Biochemist: A phenylalanine sits among the strands at this site on an H-type lectin domain protein from Tritonibacter, with a 66-residue minibinder modelled against it.

The target sequence is: MEEKEKPQMFMRLSGPRTAISQGDVEVFSEFEEGGEMWTGAGGRERRIHVTFDNAYSAPPAVFVSPSLMDMHNEGAYRAELVAEDITCAGFDVVFRTWSDSRVARVRAAWMAMGEMAYEDDWNID

The starting binder is: SSIAEVIYELHAIVERLLEESGGGEVDPENKEFQDLASAAGFSDEDKRIIFDARLAFLRLQWAFNH

This is the structural model for those sequences.
Amino acid sequence: MEEKEKPQMFMRLSGPRTAISQGDVEVFSEFEEGGEMWTGAGGRERRIHVTFDNAYSAPPAVFVSPSLMDMHNEGAYRAELVAEDITCAGFDVVFRTWSDSRVARVRAAWMAMGEMAYEDDWNID
Amino acid sequence: SSIAEVIYELHAIVERLLEESGGGEVDPENKEFQDLASAAGFSDEDKRIIFDARLAFLRLQWAFNH
């Protein structure tokens, strides 16, 4: 069984005080328990919050991609995966499906880029 | 944030390049990308890191759509 949230990676760029964060998180897994994403129909949503290990000084740009998508092969592919409610401290990963699509589990890779908070700046001058 | 807005614009350029190539090779020296990133103050090293990171992430998304 994979970790629900993999450790985050963090890299500082040399330019305008910009940093990159990356991670991967389980959004949901509902096959074994017969959850509504797998057994239900109509509009359905799952949401998980990601907290940055290293906060930004302003809300960063955030990008998400499936890293695992386990869907039933008989239904149409109906998936929306987005980042929402982006703040300096984190964001939500949101997966939506609809109609007769059946989704067993989803993992999301994410990446954030933005202006990093510098504790050292006010200590220097 | 102005940094986030620039990053979203740079992302859109890389995404367009990938779409135009049909998921193939894209030129990291693309003029539109380079000019926008330079105007924002990114070094040549930063530009390459940003471009490569965005492209790798877009290729991951591409794999799930095909």

How do they meet?

Structural biologist: That residue is the target's Phe63, and the binder's first and third helices both lie against it. All the structures and binding effects I describe are computed predictions, not measurements. Each mutant is compared with the baseline, the best design so far.

Biochemist: Binder Ile50, in helix 3, rests against target Leu13. What does Ile50 to Lys do?

Structural biologist: It is predicted to be strongly deleterious. The model cannot place this mutant reliably, so there are no new contacts to read. A charge is probably costly on such a greasy patch.

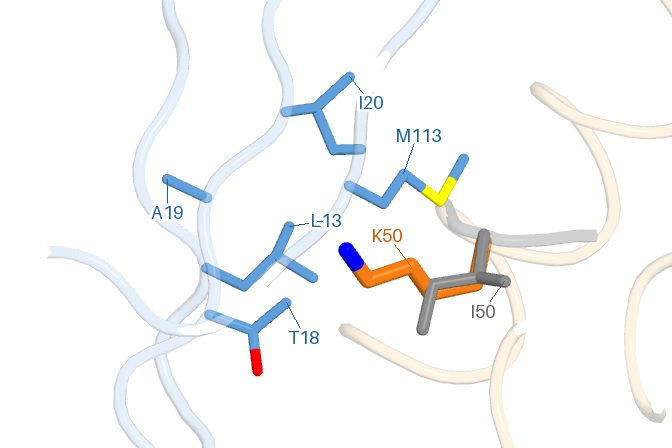
Ile50 to Lys, overlaid on the baseline pose, with the old side chain gray, the new one orange, and target residues including Leu13 and Met113 blue. Only one of the repeated predictions is pictured each time, with dashes for its possible hydrogen bonds; some don't hold up in repeat predictions, and the text doesn't count them.

Biochemist: The binder's loop residue Phe42 covers target Pro16 and Thr18. What about Phe42 to Thr?

Structural biologist: That mutant underperforms in silico. Threonine makes no lasting contact, and binder Ile49 loses target Met11. The short side chain apparently cannot span the gap that the ring fills.

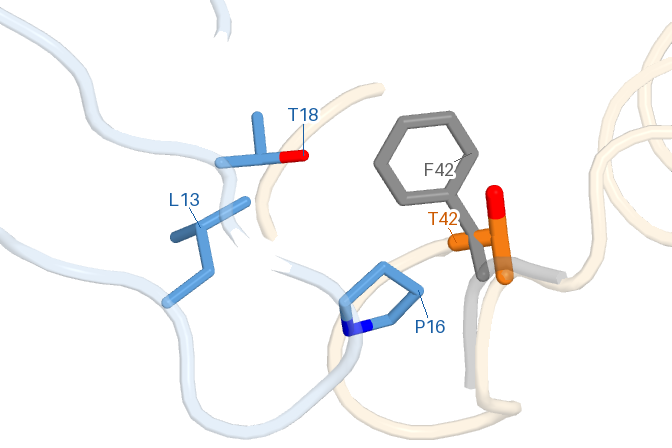
Phe42 to Thr, beside target Leu13, Pro16 and Thr18.

Biochemist: Binder Asp46, in helix 3, touches target Leu13 and Ser14, hydrogen bonding to the Ser14 side chain and the backbone of Ser14 and Gly15. How does Asp46 to Trp fare?

Structural biologist: It is far less likely to bind, by the model. Tryptophan lies against target Leu13, Thr18, Ala19 and Ile20, but the aspartate's hydrogen bonds vanish, as does the one from binder Ser43 to target Ser14. Extra hydrophobic surface seems a poor substitute for that polar network.

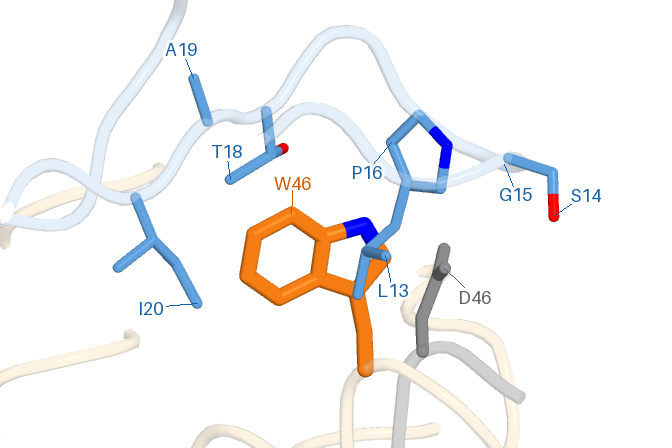
Asp46 to Trp, with target Leu13, Ser14, Gly15, Thr18 and Ile20.

Biochemist: Further along helix 3, binder Leu60 leans on target Ser65. And Leu60 to Val?

Structural biologist: The prediction is neutral, so leucine stays. Valine only grazes target Ser65 and Pro66, and binder Phe64 loses target Ser67 and Leu68. Gains elsewhere, such as binder Phe42 meeting target Leu13, may compensate.

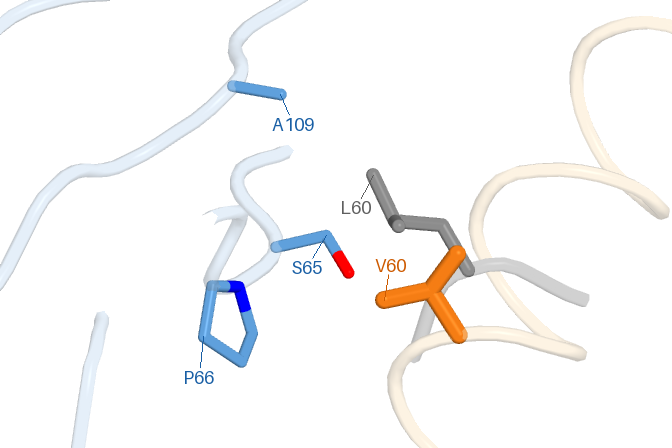
Leu60 to Val, near target Ser65, Pro66 and Ala109.

Biochemist: Ser1, at the binder's tip, just brushes target Ala58 and Pro59. What happens with Ser1 to Ile?

Structural biologist: The mutation is predicted to be deleterious. Isoleucine finds no stable partner, while binder Ile3 gains target Glu115 and binder Arg54 loses target Met113. These shifts don't clearly explain the result.

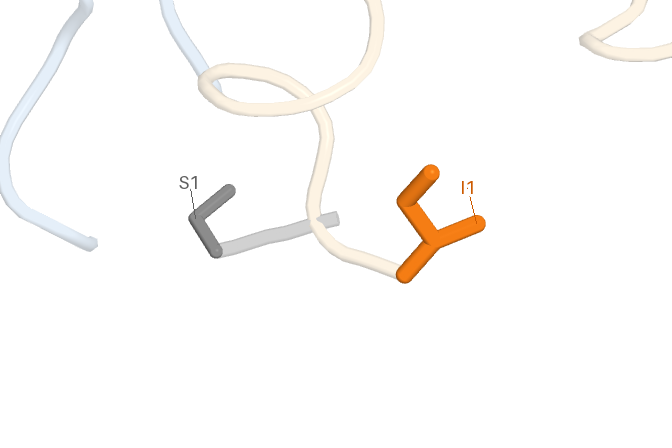
Ser1 to Ile, with the old binder overlaid on the new pose and no target residue near enough to draw.

Biochemist: In helix 1, binder Tyr8 lies on target Ala61 and Phe63 and hydrogen bonds to the Val62 backbone. How about Tyr8 to Gln?

Structural biologist: By the model, binding becomes less likely. Glutamine only skims target Ala61, keeping neither the Phe63 contact nor the hydrogen bond. Tyrosine probably suits this spot because its ring packs while holding the hydroxyl out to the strand.

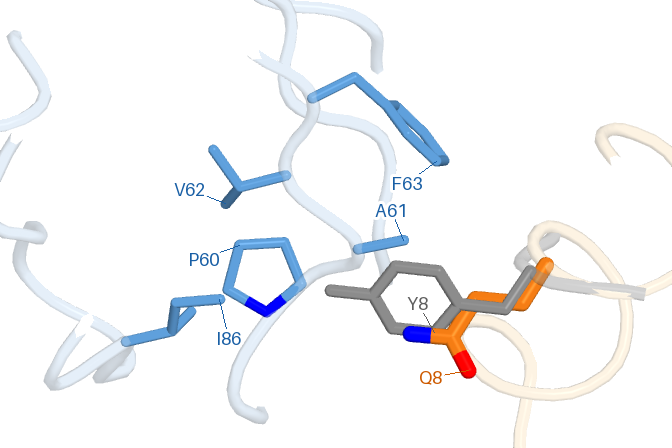
Tyr8 to Gln, facing target Ala61, Val62 and Phe63.

Biochemist: Its neighbour, binder Ile7, nestles among target Ala61, Phe63 and Met113. What does Ile7 to Lys give?

Structural biologist: A mutant that underperforms badly in silico, with no trustworthy bound arrangement. Those partners are all nonpolar, so the likely problem is burying a charge with nothing to balance it.

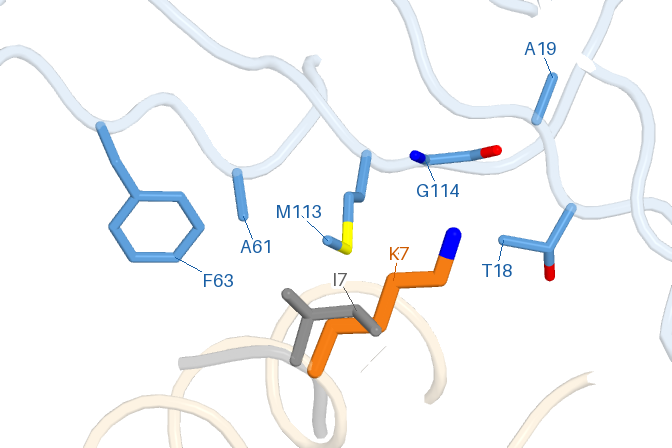
Ile7 to Lys, overlaid on the baseline pose, among target Ala61, Phe63 and Met113.

Biochemist: Binder Ile3, early in helix 1, touches target Pro16 and Gly114. And Ile3 to Tyr?

Structural biologist: It is predicted to be deleterious. Tyrosine hydrogen bonds to target Thr18 and contacts Gly114 and Glu115, but binder Ala4 loses target Pro60, and binder Ser43 loses its bond to target Ser14. Fitting the ring in may shift the binder enough to outweigh the new bond.

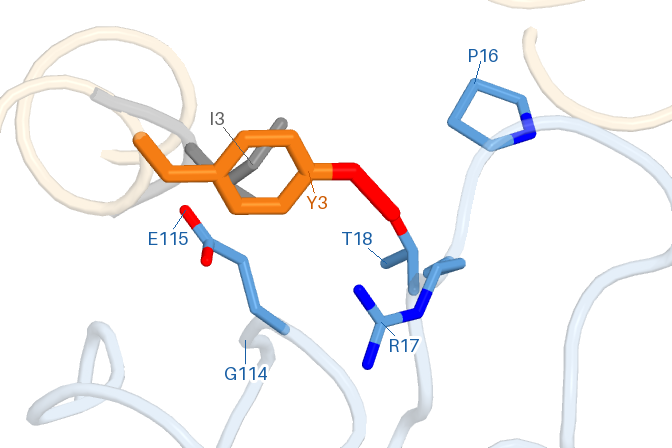
Ile3 to Tyr, with target Pro16, Thr18, Gly114 and Glu115.

Biochemist: Next door, binder Ala4 sits against target Pro60 and Ala61. What about Ala4 to Val?

Structural biologist: It comes out level with the baseline in silico and is not kept. Valine touches the same residues, while contacts elsewhere are both gained and lost. There seems to be room for a branch, but little for it to gain.

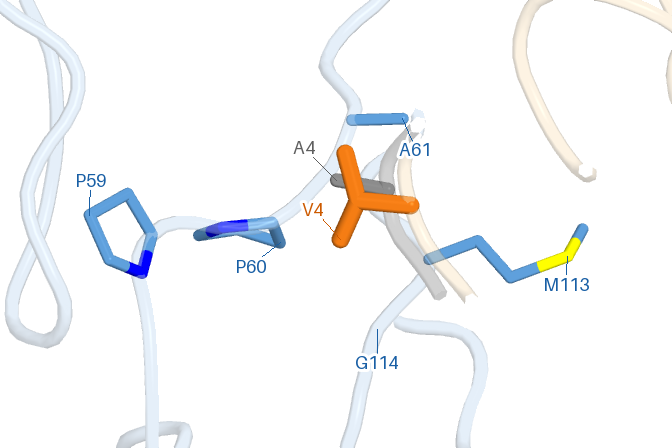
Ala4 to Val, beside target Pro59, Pro60 and Ala61.

Biochemist: Back at binder Ile7, against target Ala61, Phe63 and Met113, how does Ile7 to Phe do?

Structural biologist: It is predicted to be neutral, so isoleucine remains. The ring keeps target Met113 and trades Ala61 and Phe63 for Thr18 and Gly114. Taken with the lysine mutant, this suggests that hydrophobic character matters more here than exact shape.

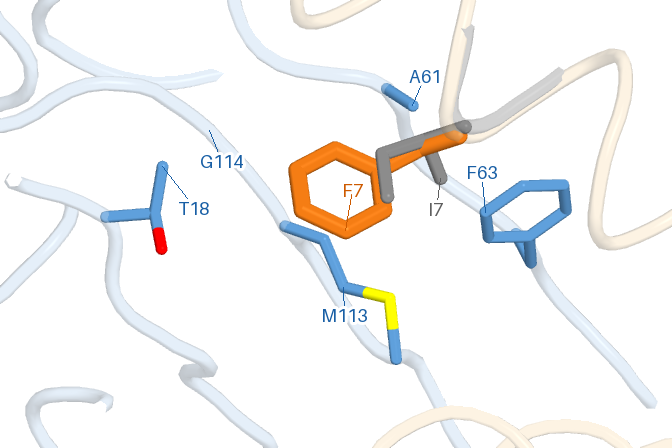
Ile7 to Phe, with target Thr18, Ala61, Phe63, Met113 and Gly114.

Biochemist: Binder Ala53, in helix 3, touches target Met111. What does Ala53 to Lys do?

Structural biologist: That is predicted to be beneficial, and the mutant becomes the baseline. Lysine keeps target Met111, reaches Ile20 and Gln22, and hydrogen bonds to Gln22; binder Ile3 also gains target Glu115. Lysine probably works here because its carbon chain covers nonpolar surface while its charged tip finds a polar partner.

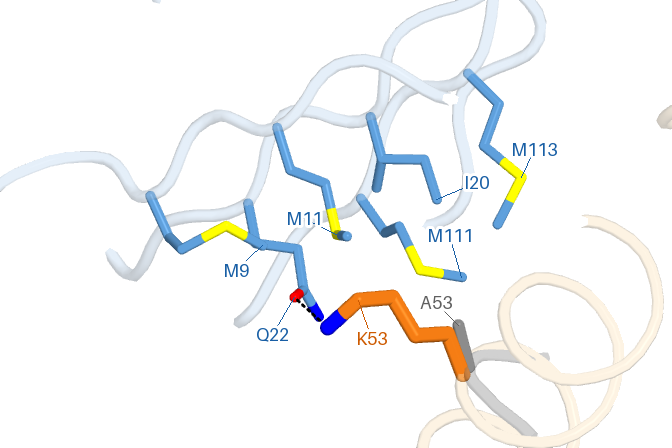
Ala53 to Lys, near target Ile20, Gln22 and Met111.

Biochemist: Beside it, binder Arg54 lies across target Phe63 and Met113. And Arg54 to Leu?

Structural biologist: It outperforms the baseline in silico and is carried forward along with Lys53. Leucine keeps the same partners, presumably without the cost of holding a charge against them. Binder Ile50 also gains target Met113, though that contact appears in neutral and deleterious mutants too, so it is a weak explanation.

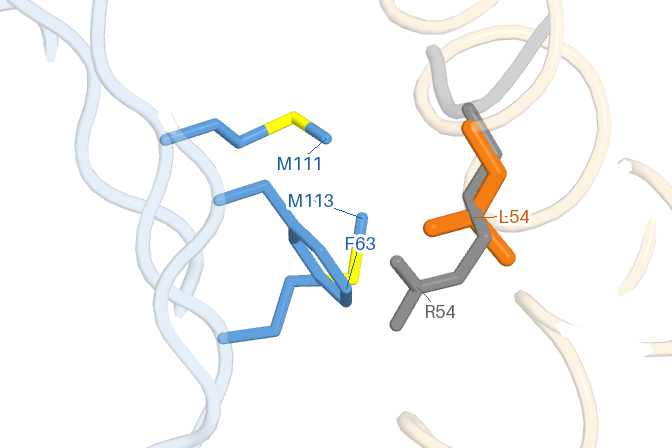
Arg54 to Leu, against target Phe63, Met111 and Met113.

Biochemist: Near the end of helix 3, binder Phe64 spans target Pro66, Ser67, Leu68 and Met69. What about Phe64 to Trp?

Structural biologist: It is about as likely to bind, by the model, and the baseline stands. Tryptophan keeps those contacts and adds a hydrogen bond to the target's Pro66 backbone, which may merely replace a bond to water.

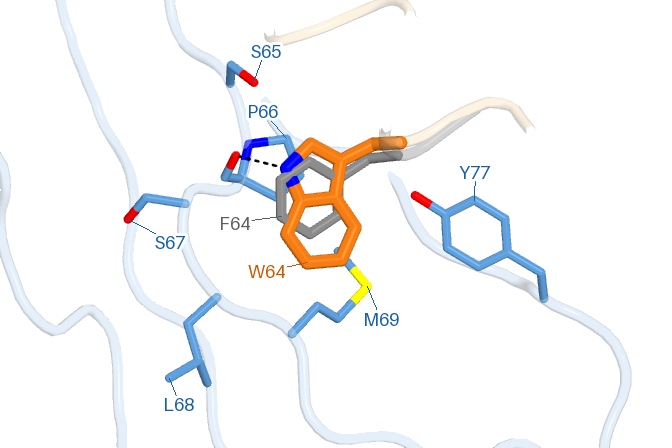
Phe64 to Trp, along target Pro66, Ser67, Leu68 and Met69.

Biochemist: Binder Ala4 still rests on target Pro60 and Ala61. How does Ala4 to Phe compare?

Structural biologist: The predicted effect is neutral, and alanine stays. Like valine, phenylalanine finds no additional partner, so its extra bulk probably points toward solvent.

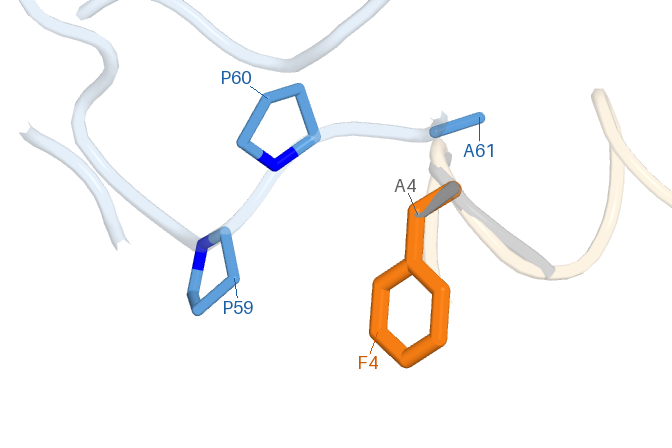
Ala4 to Phe, next to target Pro59, Pro60 and Ala61.

Biochemist: Binder Ile50 now touches target Leu13 and Met113. What happens with Ile50 to Pro?

Structural biologist: Binding becomes far less likely, by the model, which settles on no dependable complex. Proline lacks the backbone amide hydrogen that a helix uses and may distort helix 3. With lysine also faring poorly, this position appears to need a nonpolar residue compatible with a helix.

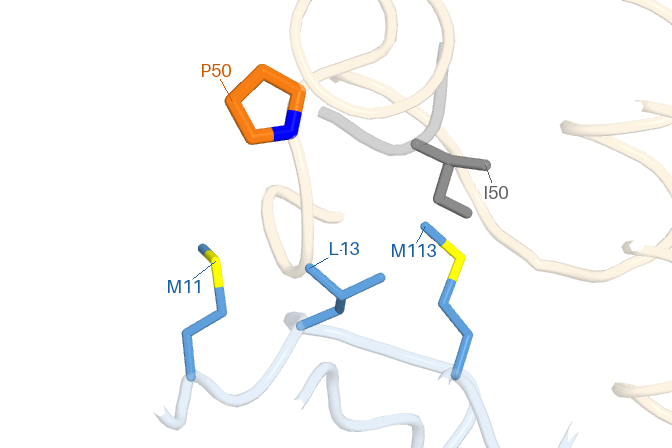
Ile50 to Pro, overlaid on the baseline pose, near target Met11, Leu13 and Met113.

Biochemist: Binder Gln61, in helix 3, hydrogen bonds to the target's Val64 backbone and touches Ser65. And Gln61 to Leu?

Structural biologist: It matches the baseline in silico and is not adopted. Leucine retains target Ser65 but gives up the hydrogen bond, so either that bond contributes little or nonpolar packing makes up for it.

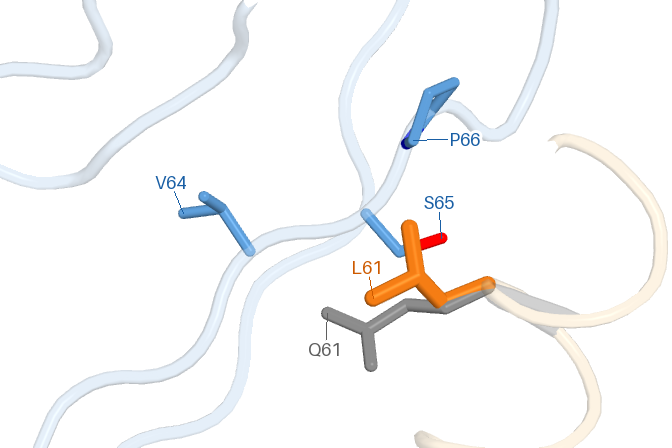
Gln61 to Leu, with target Val64, Ser65 and Pro66.

Biochemist: Returning to binder Phe64, on the target stretch from Pro66 to Met69, what does Phe64 to Tyr do?

Structural biologist: It is predicted to be neutral, leaving phenylalanine in place. Tyrosine lies against target Pro66, Ser67 and Met69 and hydrogen bonds to the backbone of Ser67 and Leu68. As with tryptophan, the aromatic surface seems sufficient, and added bonds bring no clear advantage.

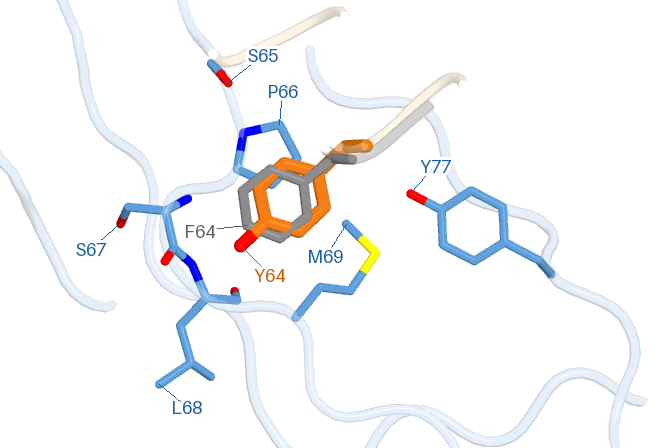
Phe64 to Tyr, beside target Pro66, Ser67, Leu68 and Met69.

Biochemist: Binder Phe57, in helix 3, bridges target Phe63, Val64 and Ser65 on one strand and Ala109, Trp110 and Met111 on another. How about Phe57 to Met?

Structural biologist: The mutant performs about equally in silico, so the baseline holds. Methionine loses target Phe63 and Val64 but keeps the rest, and binder Gln61 gains a backbone hydrogen bond with target Ser65. A flexible hydrophobic chain apparently fills enough of the space.

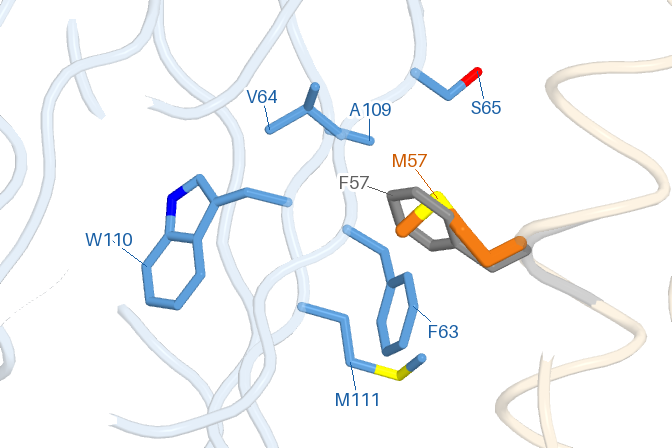
Phe57 to Met, across target Phe63, Val64, Ser65, Ala109, Trp110 and Met111.

Biochemist: Which design comes out best overall?

Structural biologist: The one combining Ala53 to Lys with Arg54 to Leu. It far outperforms the starting binder in silico, and its interface is predicted with confidence.

Its sequence is: SSIAEVIYELHAIVERLLEESGGGEVDPENKEFQDLASAAGFSDEDKRIIFDKLLAFLRLQWAFNH

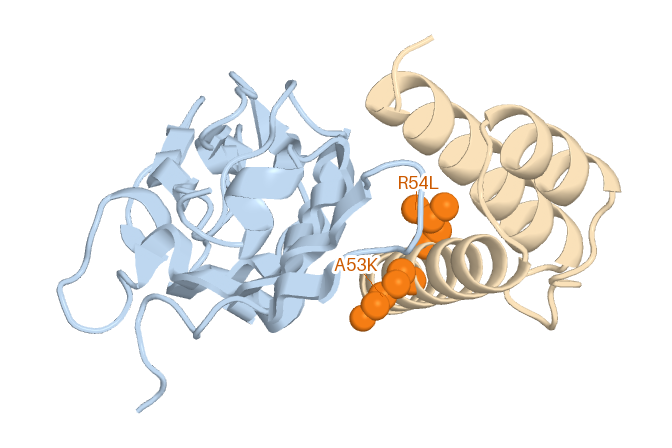
The final complex, with the target pale blue, the binder pale orange, and binder Lys53 and Leu54 as orange spheres.

Biochemist: So what does this target want from a binder?

Structural biologist: The predictions favor a hydrophobic centre over target Leu13, Phe63 and Met113: isoleucine or phenylalanine at binder position 7, isoleucine at 50, leucine at 54, and phenylalanine or methionine at 57. Around it, they favor the rings of binder Tyr8 and Phe42, and polar groups with specific partners: binder Asp46 at target Ser14 and Gly15, and binder Lys53 at target Gln22.

Binder positions 4, 60, 61 and 64 tolerate the replacements tried, though only aromatics are sampled at 64. The predictions argue against charge in the hydrophobic centre, proline at 50, smaller polar residues at 8 and 42, tryptophan at 46, tyrosine at 3 and isoleucine at 1. An extra hydrogen bond does not guarantee better predicted binding; matching each side chain to its patch of the target appears to count for more.